The target is Ecp2 effector protein domain-containing protein, from Diaporthales.

Target sequence: MHLTSVVMAPVIATLAGTGFTSAMPGPWSVPQEHFEVLSMRQSTPLNPDAVSDVQCLDPEAHIVFHDENAAQLSICNGLSGNDPARKCPGTAPVTIGKRGSALFVLTALSPHSTLVSANINISKLRWDECVRAARAKCPTGSMSGVCVGGATWGGDVAFSLQSTLYVEEL

Starting binder, an 80-residue minibinder: DKKEKKKMLKLLKKIAKAAKKYAEENGDKIKEILIEQAEVGIDHRADEEELRAILRMAALVLSNYPEFKELRKEIKEILK

Structures and outcomes here are all computed: each answer gives a modelled shift in binding, not one measured in the laboratory.

Explain how L60K changes binding to the target. In the starting design, Leu60 sits on binder helix 3 and packs against the target's Leu57 and Ser142.

Prediction: it erodes binding badly, so the starting design remains the best design so far. The model finds no dependable placement for this variant, leaving no new contacts to read. A charged side chain has replaced a nonpolar one, but whether that is the cause stays open.

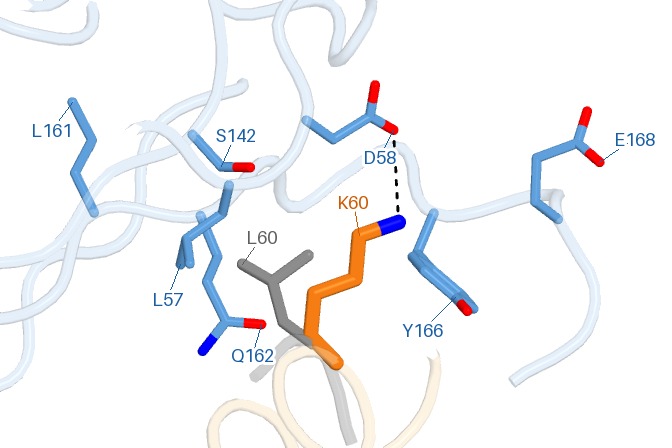
Close-up of L60K, old side chain gray and new one orange, with target residues including Leu57, Asp58 and Ser142 in blue. Throughout, dashed lines are the polar contacts of just the one model drawn; the text follows the consensus of the predictions, so the two can differ.

Does H44V weaken or strengthen binding to the target? His44, on binder helix 2, packs against target Pro93 and Ser117 and hydrogen-bonds to Ser117.

Prediction: neither; binding holds steady, and the starting design is still the one to beat. Val44 keeps Pro93 but loses Ser117. Nearby, binder Ile33 picks up Ser144, while Gln37 gains a hydrogen bond to the backbone of Val105 and lets go of Ala158. Valine's nonpolar contact with Pro93 probably helps offset the lost polar one.

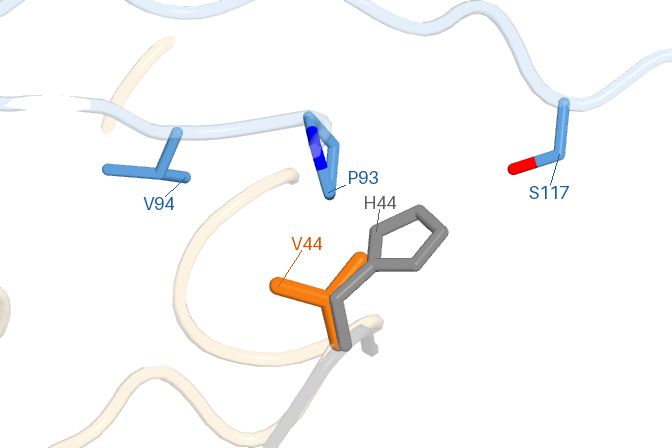
Close-up of H44V with target residues Pro93, Val94 and Ser117.

Is V61R likely to strengthen binding? Val61, on binder helix 3, only grazes the target's Leu57.

Prediction: no, probably neutral, and the swap is not carried forward. The binder settles in a shifted position, where Arg61 lightly touches target Gln55, Ser144, Gly145 and Phe159. Binder Glu36 gains a hydrogen bond to the backbone of Ser110, but Ile33 loses Val146 and His44 loses its hydrogen bond to Ser117. These gains and losses may roughly cancel.

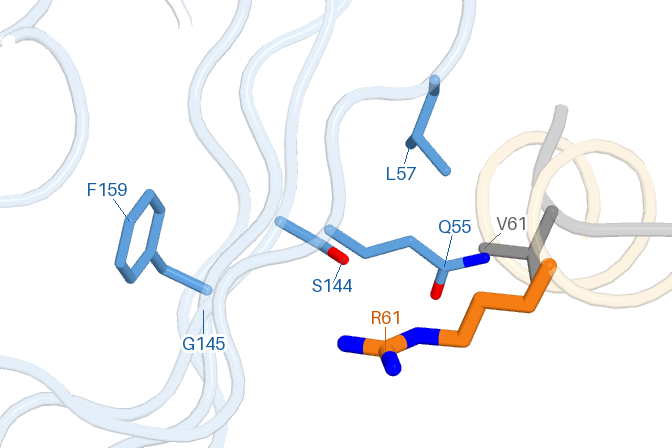
Close-up of V61R with target residues Gln55, Leu57, Ser144, Gly145 and Phe159.

True or false: A53K strengthens binding to the target. Ala53, on binder helix 3, lies lightly against the target's Ile96, Leu103, Val105 and Gln162.

Prediction: false; binding gets much weaker, and the starting design stays in front. No reliable placement emerges for Lys53. The likely problem is a long, charged side chain where a small one sat beside mostly nonpolar neighbors.

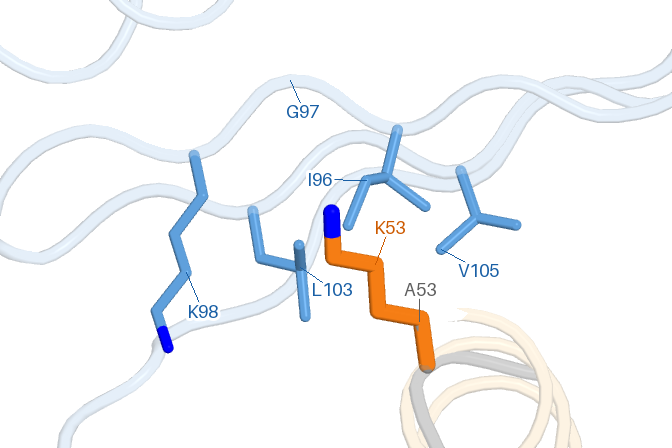
Close-up of A53K, laid onto the earlier design's pose, with target residues including Ile96, Leu103 and Val105.

Is binding lost with E50M? Glu50, on binder helix 3, packs against the target's Val94.

Prediction: yes, binding declines sharply, and the swap is dropped. The variant has no trustworthy pose. Nonpolar methionine might have been expected to suit valine, so the contacts don't explain the fall.

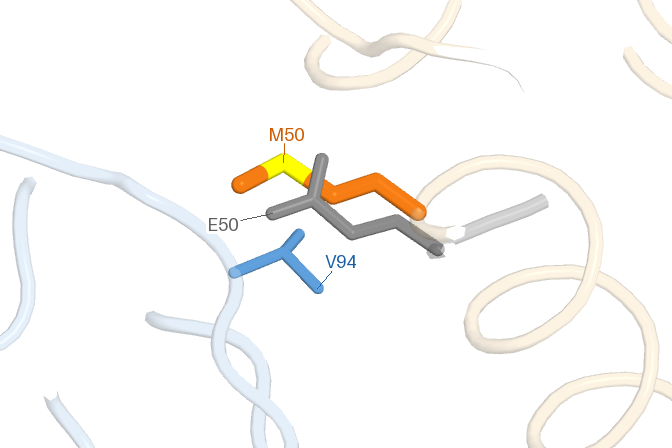
Close-up of E50M with target residue Val94.

May I ask whether the design carrying E49N, A53G, L60F and L79F binds the target less or more avidly than the best design so far? Glu49 packs against target Ile96; Ala53 grazes Ile96, Leu103, Val105 and Gln162; Leu60 packs against Leu57 and Ser142; Leu79, on helix 4, has no steady target contact.

Prediction: far less avidly, so the starting design is kept once more. The model cannot place the variant with confidence, and four swaps made together cannot be told apart.

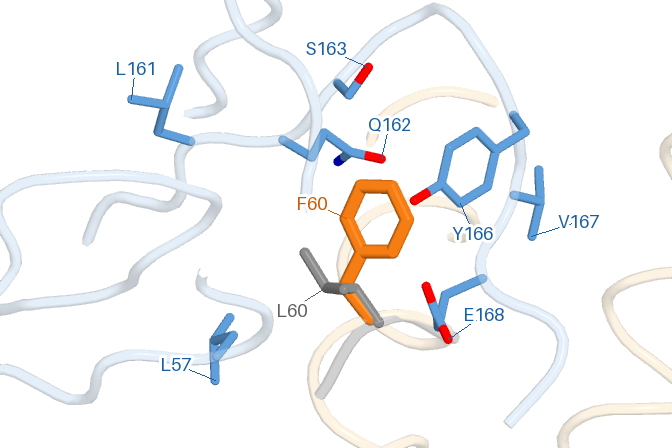
Close-up of L60F, laid onto the earlier design's pose, with target residues including Leu57, Gln162 and Tyr166.

Explain how I30T, K31I, G41F and L60K together change binding to the target. On binder helix 2, Ile30 packs against target Gln55, while Lys31 and Gly41 have no steady contact. On helix 3, Leu60 packs against Leu57 and Ser142.

Prediction: they boost binding greatly, and this becomes the best design so far. Phe41 now packs against target Val94, Val105 and Thr107. Lys60 packs against Leu57 and Asp58, forms a salt bridge with Asp58 and hydrogen-bonds to the backbone of Glu169. Thr30 only brushes Gln55, and Ile31 still touches nothing steadily. The large aromatic ring and the paired charges plausibly help, but no single swap can claim the gain; L60K alone did badly in the starting design.

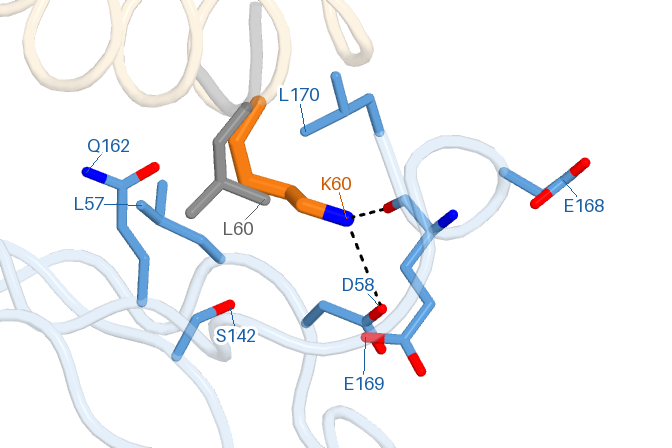
Close-up of L60K with target residues including Leu57, Asp58 and Glu169.

Does the set E36L, F41Y, R56E and M57I weaken or strengthen binding to the target? Glu36 packs against target Leu109 and hydrogen-bonds to the backbone of Ser110. Phe41 packs against Val94, Val105 and Thr107. On helix 3, Arg56 packs against Gln162 and hydrogen-bonds to the backbones of Ser163 and Tyr166; Met57 packs against Ser160, and its own backbone hydrogen-bonds to Gln162.

Prediction: it weakens binding strongly, so the Phe41/Lys60 design stays in place. The pose shifts. Leu36 merely skims Thr107 and Leu109, and Tyr41 keeps Val94 and Val105 but not Thr107. Glu56 pairs with Lys98 and packs against Leu103, while Ile57 reaches Leu103, Val105, Ser160 and Gln162. Losing arginine's hydrogen bonds at position 56 may contribute, though the swaps came as a group.

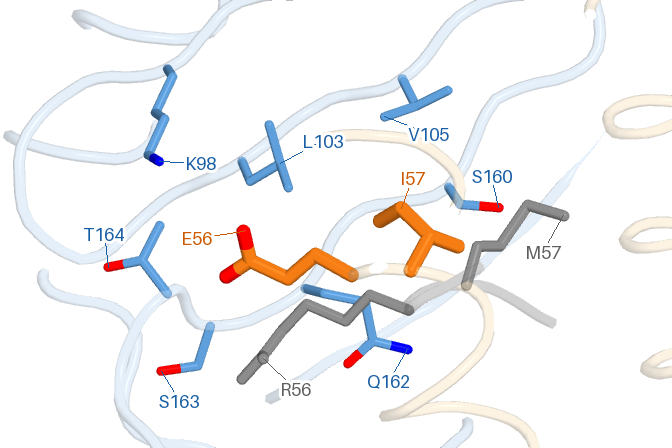
Close-up of R56E and M57I with target residues including Lys98, Leu103, Ser160 and Gln162.

Is the combination K29I, E36W, V40I and H44Y likely to strengthen binding? All four positions are on binder helix 2. Lys29 packs against target Asp53 and forms a salt bridge with it; Glu36 contacts Leu109 and the backbone of Ser110; Val40 packs against Pro93 and Thr107; His44 packs against Pro93 and Val94.

Prediction: no, it probably weakens binding a great deal, and none of the four is retained. There is no dependable pose to inspect. Isoleucine cannot pair with Asp53's charge, which may be part of the trouble.

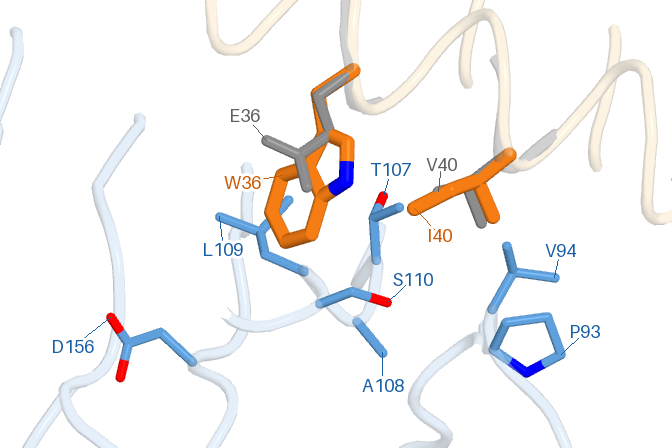
Close-up of E36W and V40I, laid onto the earlier design's pose, with target residues including Pro93, Thr107 and Leu109.

True or false: E50R, A59I, K60I and R72Q, taken together, strengthen binding to the target. On helix 3, Glu50 packs against target Ile96, Ala59 against Leu170, and Lys60 against Leu57 and Asp58, with a salt bridge to Asp58 and a hydrogen bond to the backbone of Glu169. Arg72, on helix 4, hydrogen-bonds to the backbone of Leu170.

Prediction: false; binding gets far weaker, and the best design so far is unchanged. Again the variant has no settled placement. Bulkier Ile59 could crowd Leu170, but the shares of the four swaps are unknown.

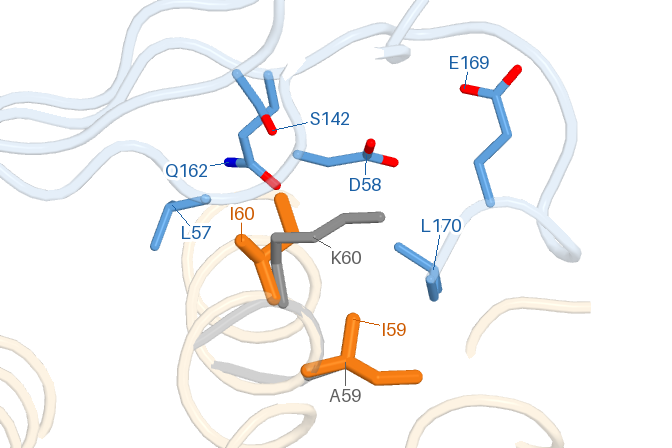
Close-up of K60I and A59I, laid onto the earlier design's pose, with target residues including Leu57, Asp58 and Leu170.

Is binding lost with E36D, F41P, A53R and R56M? Glu36 contacts target Leu109 and the backbone of Ser110; Phe41 packs against Val94, Val105 and Thr107; Ala53 lies lightly against Ile96, Leu103, Val105 and Gln162; Arg56 packs against Gln162 and hydrogen-bonds to the backbones of Ser163 and Tyr166.

Prediction: yes, binding declines steeply, and the group is set aside. No pose can be relied on. Proline tends to disrupt helices, so F41P is a plausible contributor, though not an isolated one.

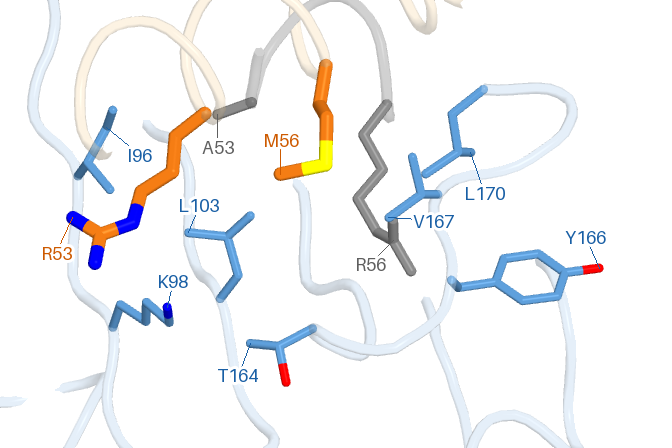
Close-up of R56M and A53R with target residues including Ile96, Leu103 and Tyr166.

May I ask whether the K29R variant binds the target less or more avidly than the best design so far? Lys29 packs against target Asp53 and forms a salt bridge with it.

Prediction: more avidly, by a plain margin, and K29R joins the best design so far. Arg29 keeps both interactions with Asp53, and binder Glu50 now also packs against Val94. Arginine preserves the positive charge that suits Asp53, but the contacts alone don't clearly explain the improvement.

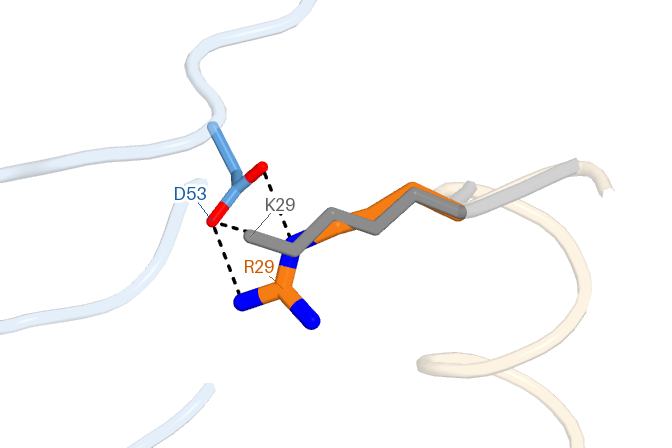
Close-up of K29R with target residue Asp53.

Explain how E36Q changes binding to the target. Glu36 packs against target Leu109, and its side chain hydrogen-bonds to the backbone of Ser110.

Prediction: it leaves binding as is, so the Arg29 design stands. Gln36 keeps Leu109 but loses the hydrogen bond to Ser110. Neither that bond nor the negative charge seems essential here.

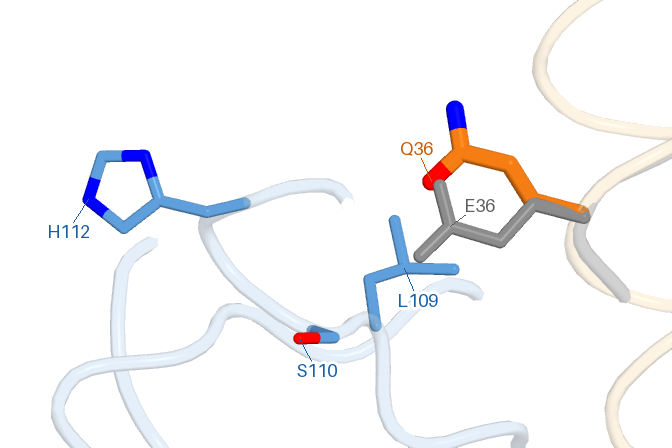
Close-up of E36Q with target residues Leu109, Ser110 and His112.

Does L11Q weaken or strengthen binding to the target? Leu11, on binder helix 1, has no steady target contact.

Prediction: neither; it's steady, and the swap is not adopted. Gln11 touches nothing on the target either, although binder Arg56 gains contact with Thr164. A position away from the interface probably has little direct influence.

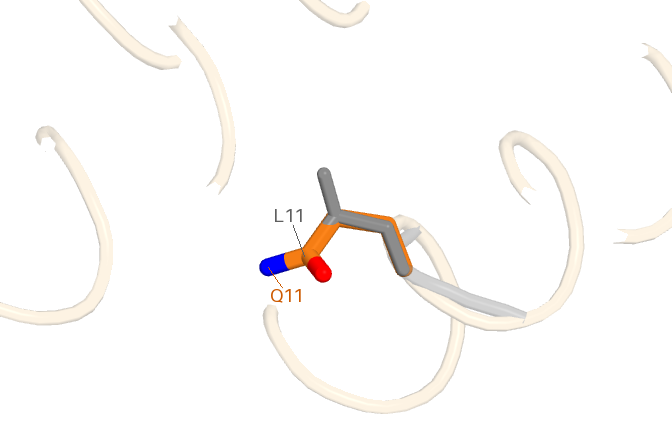
Close-up of L11Q, with no target residue close enough to be drawn.

Is the group I33V, K60Q, S63A and L79Y likely to strengthen binding? Ile33 packs against target Asp53; Lys60 packs against Leu57 and Asp58 and forms a salt bridge with Asp58; Ser63 has no steady contact; Leu79 grazes Val167.

Prediction: no, probably neutral, and the Arg29 design is kept. Val33 moves to Val146. Gln60 loses the salt bridge and makes only light contacts, including Leu57 and Asp58. Ala63 and Tyr79 have no steady contact, while binder Arg56 gains Thr164. The Asp58 salt bridge may therefore be dispensable, at least in this company.

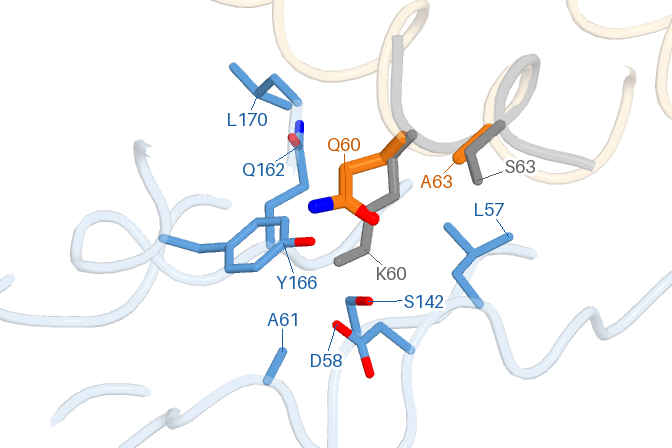
Close-up of K60Q and S63A with target residues including Leu57, Asp58, Ser142 and Gln162.

True or false: D43K strengthens binding to the target. Asp43, on binder helix 2, has no steady target contact.

Prediction: false; binding is essentially unchanged, and Asp43 stays. Lys43 does gain a hydrogen bond to target Ser117, but that single polar contact probably adds little.

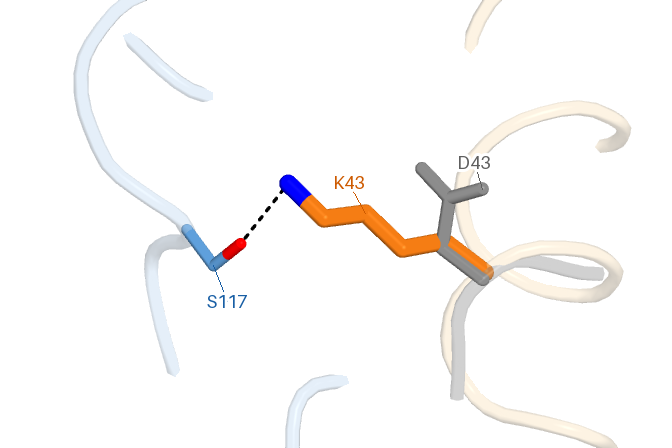
Close-up of D43K with target residue Ser117.

The overall best is the design with K29R added to I30T, K31I, G41F and L60K. It is predicted to bind far better than the starting design.

Final binder: DKKEKKKMLKLLKKIAKAAKKYAEENGDRTIEILIEQAEVFIDHRADEEELRAILRMAAKVLSNYPEFKELRKEIKEILK

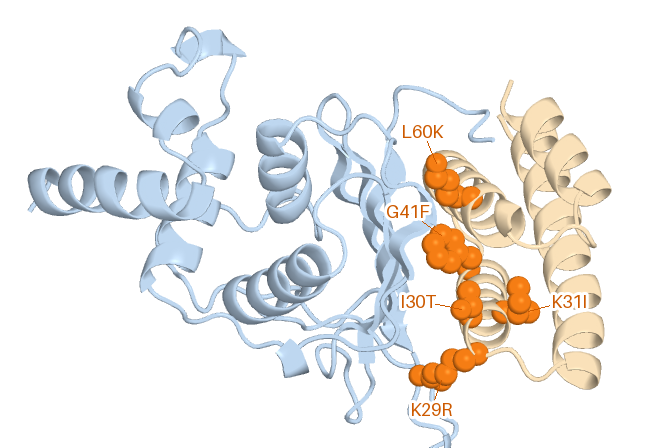
The whole final complex, target pale blue and binder pale orange, with side chains that differ from the start as orange spheres.

What does this target want from a binder? The predictions favor a positive side chain at binder position 29, facing target Asp53, with arginine ahead of lysine. At 41 they favor phenylalanine against Val94, Val105 and Thr107; its benefit came within a group, and the tyrosine and proline variants failed within groups too.

Position 53 favors small alanine near Ile96 and Leu103: lysine alone is predicted to be very costly. Glu50 is best kept, since methionine alone does badly, for reasons the contacts don't show. Arg56 and Met57, near Gln162 and Ser160, also look worth keeping, though they were changed only within failing groups.

Position 60 depends on its surroundings. Lysine fails alone in the starting design but belongs to the group that brings the large gain, and glutamine is tolerated in a later group. Position 36 accepts glutamine, which keeps the contact with Leu109. Valine at 44 and arginine at 61 were neutral in the starting design, as were glutamine at 11 and lysine at 43 in the improved one. A new contact, then, is no promise of tighter predicted binding.